A nanobody against single-stranded DNA-binding protein

The nanobody covers a patch of single-stranded DNA-binding protein made of strands, loops and a short helix. Hydrophobic side chains lie among polar and charged ones there, and all three of the binder's CDR loops reach the surface.

Target sequence: MPELKSWERSQICGNIGSVEVKRSREQTPYIEMRVCVDRHSGGNKQAVWYKVLMFGTMARDGEALKARYTIGRQVIVEGRPQNEAYKKGDGSAGLDQAIIAISMPELVGSRQQAKAA

Starting nanobody: QVQLVESGGGLVQAGGSLRLSCAASERTSDIFEMGWFRQAPGKEREFVAAIFIYGGLTDYADSVKGRFTISRDNNKNTISLQMNSLKPEDTAVYYCAALLFGKLRPGEGGFDHWGQGTQVTVSS

Structure prediction before any mutation:
Amino acid sequence: MPELKSWERSQICGNIGSVEVKRSREQTPYIEMRVCVDRHSGGNKQAVWYKVLMFGTMARDGEALKARYTIGRQVIVEGRPQNEAYKKGDGSAGLDQAIIAISMPELVGSRQQAKAA
Amino acid sequence: QVQLVESGGGLVQAGGSLRLSCAASERTSDIFEMGWFRQAPGKEREFVAAIFIYGGLTDYADSVKGRFTISRDNNKNTISLQMNSLKPEDTAVYYCAALLFGKLRPGEGGFDHWGQGTQVTVSS
Repeated sequence: MPELKSWERSQICGNIGSVEVKRSREQTPYIEMRVCVDRHSGGNKQAVWYKVLMFGTMARDGEALKARYTIGRQVIVEGRPQNEAYKKGDGSAGLDQAIIAISMPELVGSRQQAKAA
Repeated sequence: QVQLVESGGGLVQAGGSLRLSCAASERTSDIFEMGWFRQAPGKEREFVAAIFIYGGLTDYADSVKGRFTISRDNNKNTISLQMNSLKPEDTAVYYCAALLFGKLRPGEGGFDHWGQGTQVTVSS
């Protein structure tokens, strides 16, 4: 009987709040991008923050990534969720919402620069 | 446990072509990225090429850009490295490597599975 492997997939669309180039203990670069998703419920707007992690080849050139993914741009992120529950200082539950990107985050709304005549 | 098996190495004359293959065990859903590294005698192992399993994004060392092409077989747990316009400087043992999702968290994340290697020799 072949081994059945479970999997999960998440997709979000939100705005970039930060892009940080980090290094692992083994000095491998990775990217931590924070993306804000606006939720609307009952006439209220709530900002929900996701930590988007980029590893491997997509993270090799952090300078190029910071130049490409500028703060405020809208992106679509697809990846594997890595959410973690934690206990806050007051004993209540918190949720650390993270996504490991499986493809380059897609910038929404390409800007075309008109060619000079 | 992921096992990586390289094939396709051999002897080829300068200017020639060679195609390497790397087969991964049946757990491809755990693999985030695969790649090729090489090590010539007396030198450190160096990056050659990599490909994301899901997104298809590729990257190459500057020394092989335009000559080597990494690709993935959609129906198999196999990546290939097409090596064209080979030079004596490309002579090395070529290793297949994999980066698993289980290694992807803050503070971690490097290729952690390696094949046995396959010899490529380019004669002038």

The structures and the changes in binding both come from a computational model, and neither has been measured. Residues are numbered sequentially along each chain, without an antibody numbering scheme. Each step alters the running best, initially the starting nanobody, and is compared with it.

What do Glu33Thr, Phe52Thr and Phe111Trp do together? Glu33 in CDR1 lies against the target's Gly56 and hydrogen bonds to its Thr57. Phe52 in CDR2 rests on target Thr57 and Met58, while Phe111 in CDR3 has no steady contact.

Prediction: binding is about the same, and the running best stays. The nanobody adopts a different pose, with both threonines against target Ile71 and the tryptophan grazing it. This therefore says little about how these side chains suit the original site.

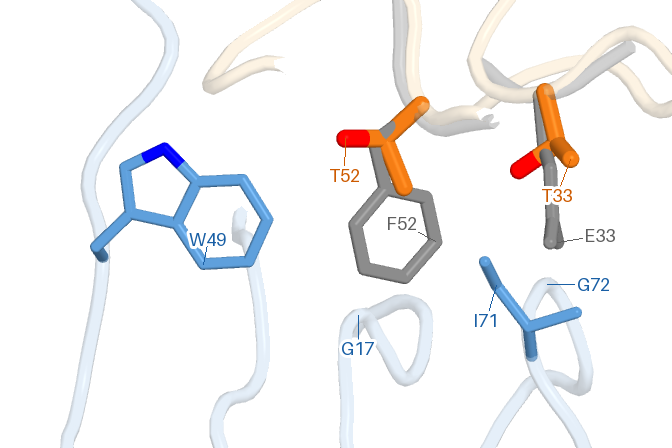
Phe52Thr and Glu33Thr near target Trp49 and Ile71, with the old binder laid onto the new pose, old side chains gray, new ones orange and target residues blue. Here and below, any dashes link polar atoms that lie close in one sampled model; the discussion ignores those that don't recur across predictions.

What happens with Gly109Arg? This CDR3 glycine only brushes the target's Ser24 and Thr28.

Prediction: the variant binds far worse and is dropped. The model cannot place it reliably, so its contacts are unknown. A long, charged side chain may be hard to fit where the loop passes the target.

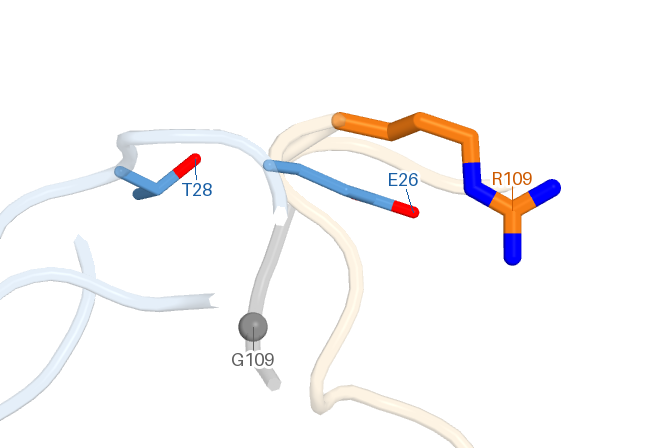
Gly109Arg laid onto the earlier pose, near target Glu26 and Thr28.

How does the binder respond to Gly55Asp, Leu57Pro and Arg105Ile? In CDR2, Gly55 grazes target Ile102 and Leu57 leans on target Met104. Arg105 in CDR3 lightly touches target Phe55 and Gln82.

Prediction: it binds worse, with no dependable pose, and the set is discarded. Proline could distort CDR2, but the effects of the three substitutions cannot be separated.

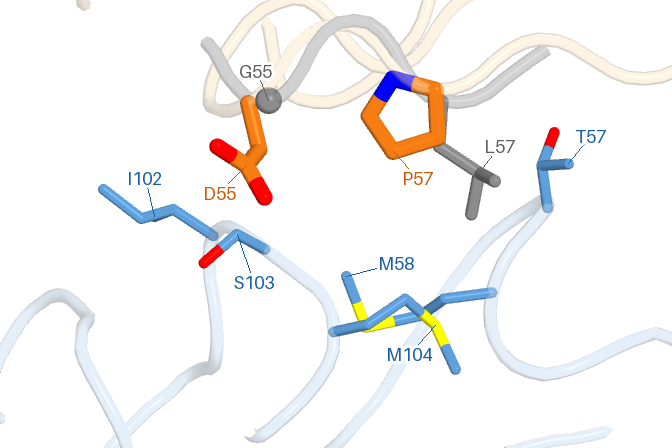
Gly55Asp and Leu57Pro laid onto the earlier pose, near target Ile102, Ser103 and Met104.

What about Glu108Asn? This CDR3 glutamate makes only glancing contact with the target's Ser24, Arg25 and Phe55.

Prediction: binding is far worse, and Glu108 stays. No reliable pose emerges, and the glutamate's faint contacts do not explain so large a loss.

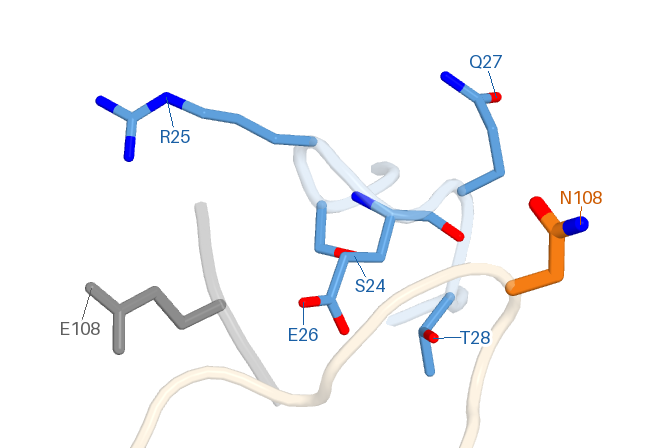
Glu108Asn laid onto the earlier pose, beside target Ser24, Arg25 and Glu26.

Where do Ser29Gln, Asp30Trp and Leu104Met lead? In CDR1, the backbone of Ser29 hydrogen bonds to target Arg80, and Asp30 forms a salt bridge with target Lys5. Leu104 in CDR3 sits against target Phe55 and Ile100, its backbone bonded to target Gln82.

Prediction: the trio binds far worse and is set aside, its position on the target uncertain. Tryptophan cannot make the salt bridge, and methionine is more flexible than branched leucine. Either could contribute, as could the glutamine.

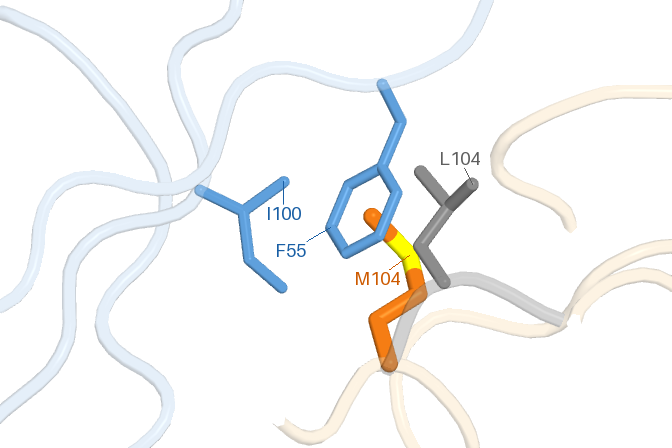
Leu104Met with target Phe55 and Ile100.

What comes of Glu33Trp, Leu57Asp and Pro106Leu? Binder Glu33 hydrogen bonds to the backbone and side chain of target Thr57, and binder Leu57 meets target Met104. Pro106 in CDR3 lies on the target's Tyr30 and Leu53.

Prediction: far worse binding leaves the running best unchanged. Without a trustworthy pose, the cause is open: the set removes a carboxylate, puts charge at a hydrophobic contact and frees a constrained part of CDR3.

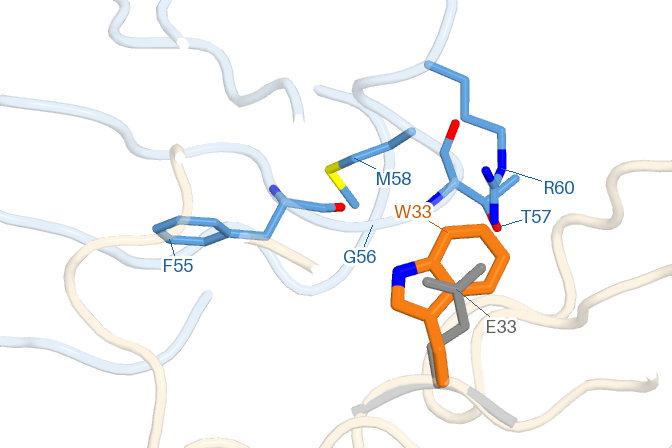
Glu33Trp laid onto the earlier pose, near target Gly56, Thr57 and Arg60.

How does Phe32Trp fare? This CDR1 ring nestles against the target's hydrophobic Phe55 and Ile102.

Prediction: it binds far worse and is not kept. The model finds no convincing placement. Since tryptophan is also aromatic, the likely difficulty is its shape, with a double ring too broad for the space.

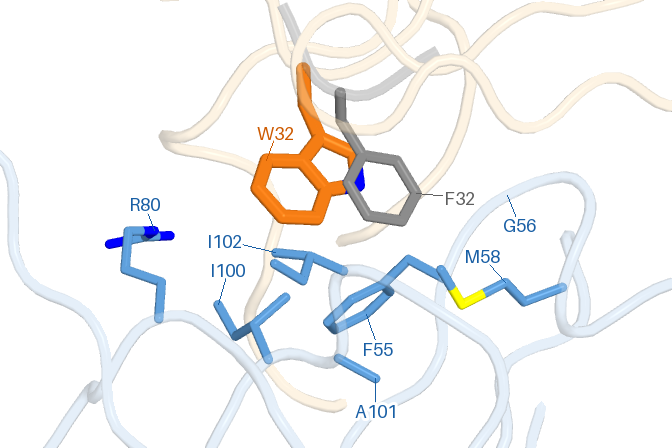
Phe32Trp among target Phe55, Ile100 and Ile102.

What does Ser29Asn change? This CDR1 serine reaches target Arg80 through a backbone hydrogen bond.

Prediction: binding is essentially unchanged, so serine stays. Asparagine keeps the bond and adds contact with target Lys5. A bond made by the main chain can plausibly survive a modest change of side chain.

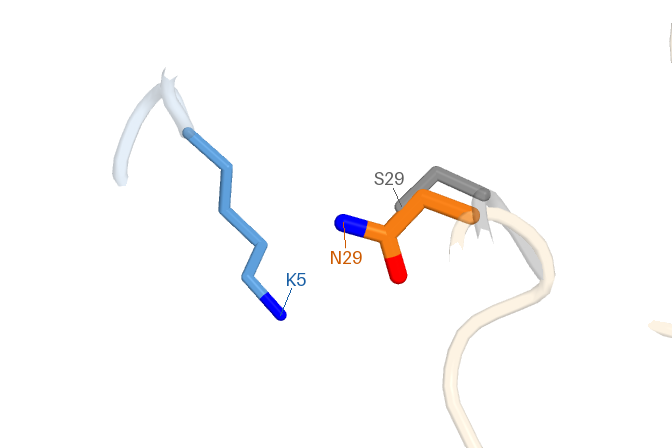
Ser29Asn beside target Lys5.

What is the effect of Phe32Glu, Leu104Met and Gly109Asn? Binder Phe32 and Leu104 both press on target Phe55, and also meet target Ile102 and Ile100, respectively. Binder Gly109 skims target Ser24 and Thr28.

Prediction: this combination binds far worse, has no clear pose and goes no further. Replacing a ring with a charge beside hydrophobic residues is probably costly, though the other substitutions may share the responsibility.

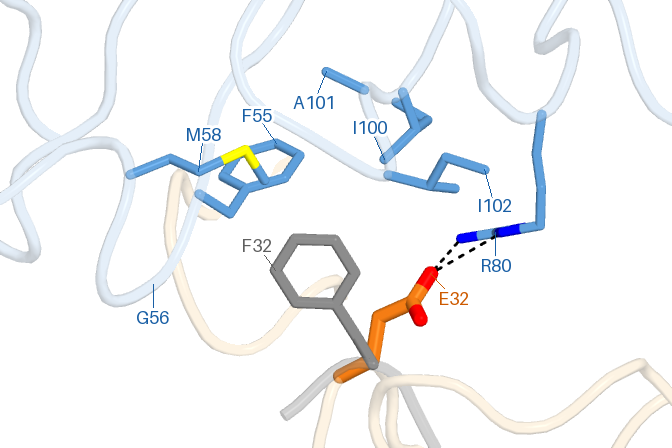
Phe32Glu among target Phe55, Ile100 and Ile102.

How about Gly110Met? This CDR3 glycine makes just a faint contact with target Thr28.

Prediction: binding is worse, the pose is uncertain, and methionine is not adopted. A greasy side chain may find little to pair with on this polar stretch of the target.

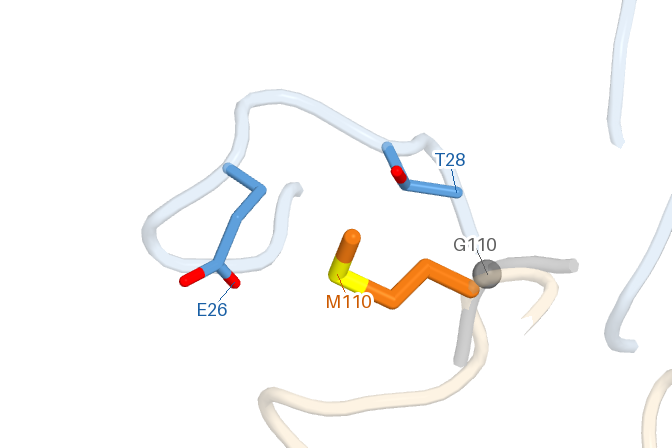
Gly110Met near target Glu26 and Thr28.

What follows from Ser29Thr, Leu99Phe and Pro106Val? Binder Ser29 bonds through its backbone to target Arg80. In CDR3, Leu99 grazes target Gly56, and Pro106 rests on target Tyr30 and Leu53.

Prediction: the variant binds far worse and is left behind, without a reliable pose. Both sets that replace Pro106 fare badly, which hints that its ring shapes the loop, but neither isolates it.

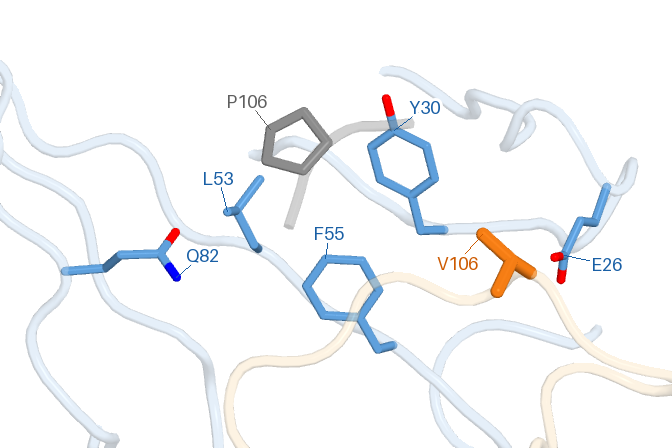
Pro106Val laid onto the earlier pose, near target Tyr30, Leu53 and Phe55.

What do Phe32Tyr, Gly110Glu and Phe111Tyr bring? Binder Phe32 lies against target Phe55 and Ile102, Gly110 brushes target Thr28, and Phe111 makes no lasting contact.

Prediction: the design binds better and becomes the running best. Tyr32 keeps the ring's packing and adds hydrogen bonds to the backbone of target Phe55 and Ala101. Glu110 hydrogen bonds to target Ser24 and Thr28 and lies against target Glu26 and Thr28, while Tyr111 only grazes target Thr57. Elsewhere, binder Asp30 gains a salt bridge with target Arg80, but binder Leu57 and Asp59 lose their packing against target Met104 and Thr57, respectively.

The new hydrogen bonds are a plausible source of the gain, although no single substitution can take the credit. Tyrosine adds a hydroxyl without tryptophan's breadth, and glutamate offers polar partners that methionine lacks.

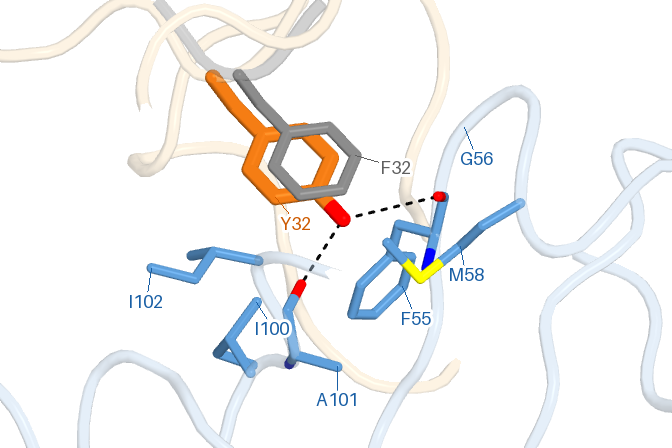
Phe32Tyr with target Phe55, Ala101 and Ile102.

What does Gly55Ser do? In the running best, this CDR2 glycine has no steady contact with the target.

Prediction: binding is better, and serine is carried forward. It hydrogen bonds to the backbone of target Ile102. Binder Leu57 and Asp59 recover their packing, and binder Glu108 forms a salt bridge with target Arg25. A small polar side chain seems to fit here and may help seat CDR2.

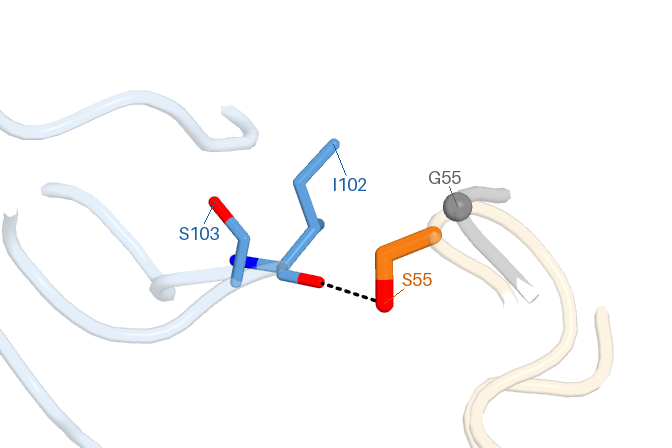
Gly55Ser beside target Ile102 and Ser103.

What happens with Asp30Trp alone? This CDR1 aspartate now forms a salt bridge with target Arg80.

Prediction: the nanobody binds far worse, with no credible pose, so Asp30 remains. A small acid probably suits the target's nearby Lys5 and Arg80 better than a bulky neutral ring. This substitution might also account for the loss in the earlier set containing it.

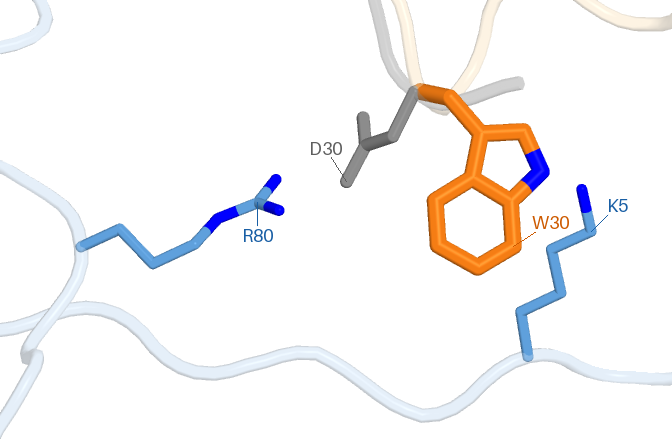
Asp30Trp laid onto the earlier pose, near target Lys5 and Arg80.

How do Glu33Tyr, Leu57Phe and Phe101Glu play out? Binder Glu33 hydrogen bonds to target Thr57, and binder Leu57 touches target Met104. Phe101 in CDR3 lies across target Arg80 and Ile102.

Prediction: binding is far worse and the set is rejected. The pose is unresolved. Losing the Glu33 carboxylate or the Phe101 ring could matter, as could extra bulk at binder position 57.

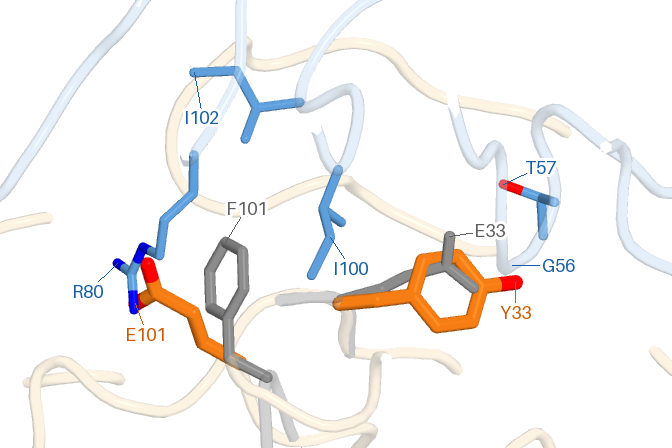
Glu33Tyr and Phe101Glu laid onto the earlier pose, near target Thr57, Arg80 and Ile102.

What is the result of Phe52Leu? This CDR2 ring rests on Thr57 and Met58 in the target's helix.

Prediction: the variant binds better and takes over as the running best. Leucine keeps only the Met58 contact. Binder Tyr54 gains packing against target Arg9, and binder Ser29 regains its backbone bond to target Arg80. However, binder Arg27 approaches the like-charged target Lys5, binder Tyr32 loses target Ile102, and binder Phe47 and Ala50 lose target Thr57. A smaller hydrophobe may let the loops settle more comfortably, but these mixed changes give no clear explanation.

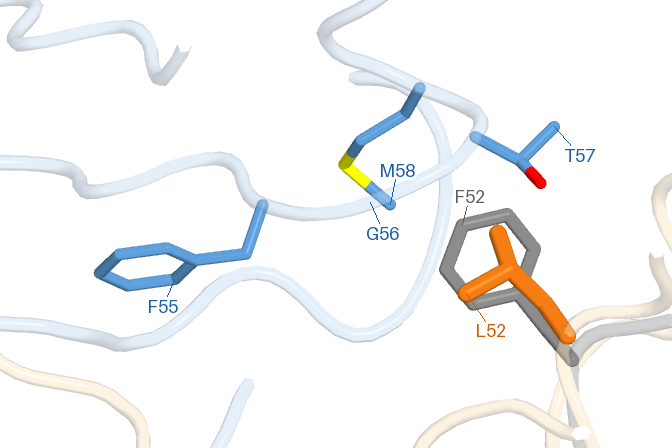
Phe52Leu near target Thr57 and Met58.

What do Ile53Trp, Glu108Arg and Gly109Pro amount to? Ile53 in CDR2 has no steady contact. In CDR3, Glu108 now only grazes target Ser24, Tyr30 and Phe55, and Gly109 skims target Thr28 and Phe55.

Prediction: binding is about level, and the running best stands. Neither Trp53 nor Arg108 engages the target steadily, while Pro109 fits against target Ser24, Thr28, Tyr30 and Phe55. That packing may be offset by losses: binder Ser29 and Gly107 give up backbone bonds to target Arg80 and Arg25, respectively, and binder Leu57 leaves target Met58. A negative charge at binder position 108 appears dispensable in this combination.

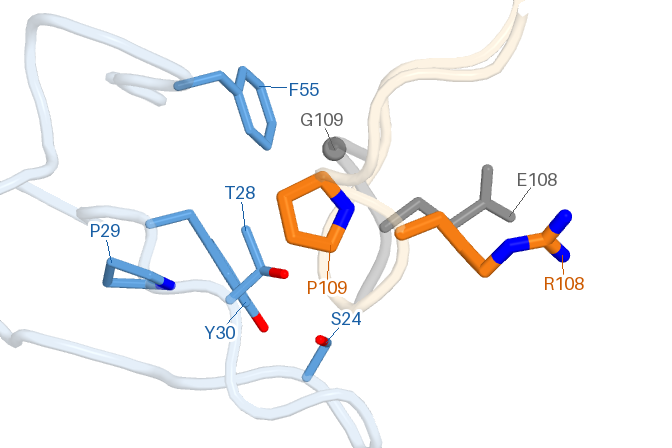
Gly109Pro and Glu108Arg near target Ser24, Thr28, Tyr30 and Phe55.

The best design overall carries Phe32Tyr, Phe52Leu, Gly55Ser, Gly110Glu and Phe111Tyr. It is predicted to bind far better than the starting nanobody, and its interface is modelled with confidence.

Final nanobody: QVQLVESGGGLVQAGGSLRLSCAASERTSDIYEMGWFRQAPGKEREFVAAILIYSGLTDYADSVKGRFTISRDNNKNTISLQMNSLKPEDTAVYYCAALLFGKLRPGEGEYDHWGQGTQVTVSS

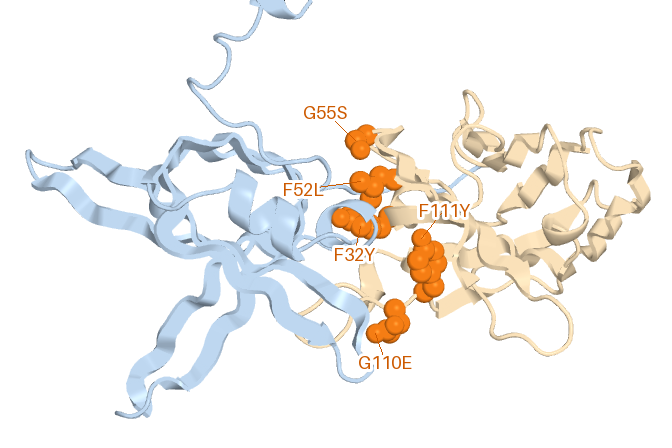
The final complex, with the target pale blue, the binder pale orange and the side chains that differ from the start as orange spheres.

The predictions favor a binder that covers the target's Phe55, Ile100 and Ile102 with moderately sized hydrophobic groups, supplied here by Tyr32, Tyr54, Phe101 and Leu104. Tyr32 also bonds to the target's backbone. Along the target's helix, they favor leucines at binder positions 52 and 57 against Met58, with the acids Glu33 and Asp59 meeting Thr57 and Arg60.

Around that core, the favored design has a small polar Ser55, which ends up against target Ser103, and Glu110 bonded to target Ser24 and Thr28. Its Pro106 rests on target Leu53, while the backbones of Ser29, Leu104 and Gly107 anchor it to target Arg80, Gln82 and Arg25, respectively.

The clearest things to avoid, each predicted to weaken binding on its own, are tryptophan at binder position 30 or 32, asparagine at 108, arginine at 109 and methionine at 110. Several of these positions hardly touch the target in the final model, so a light contact should not be read as room for any side chain.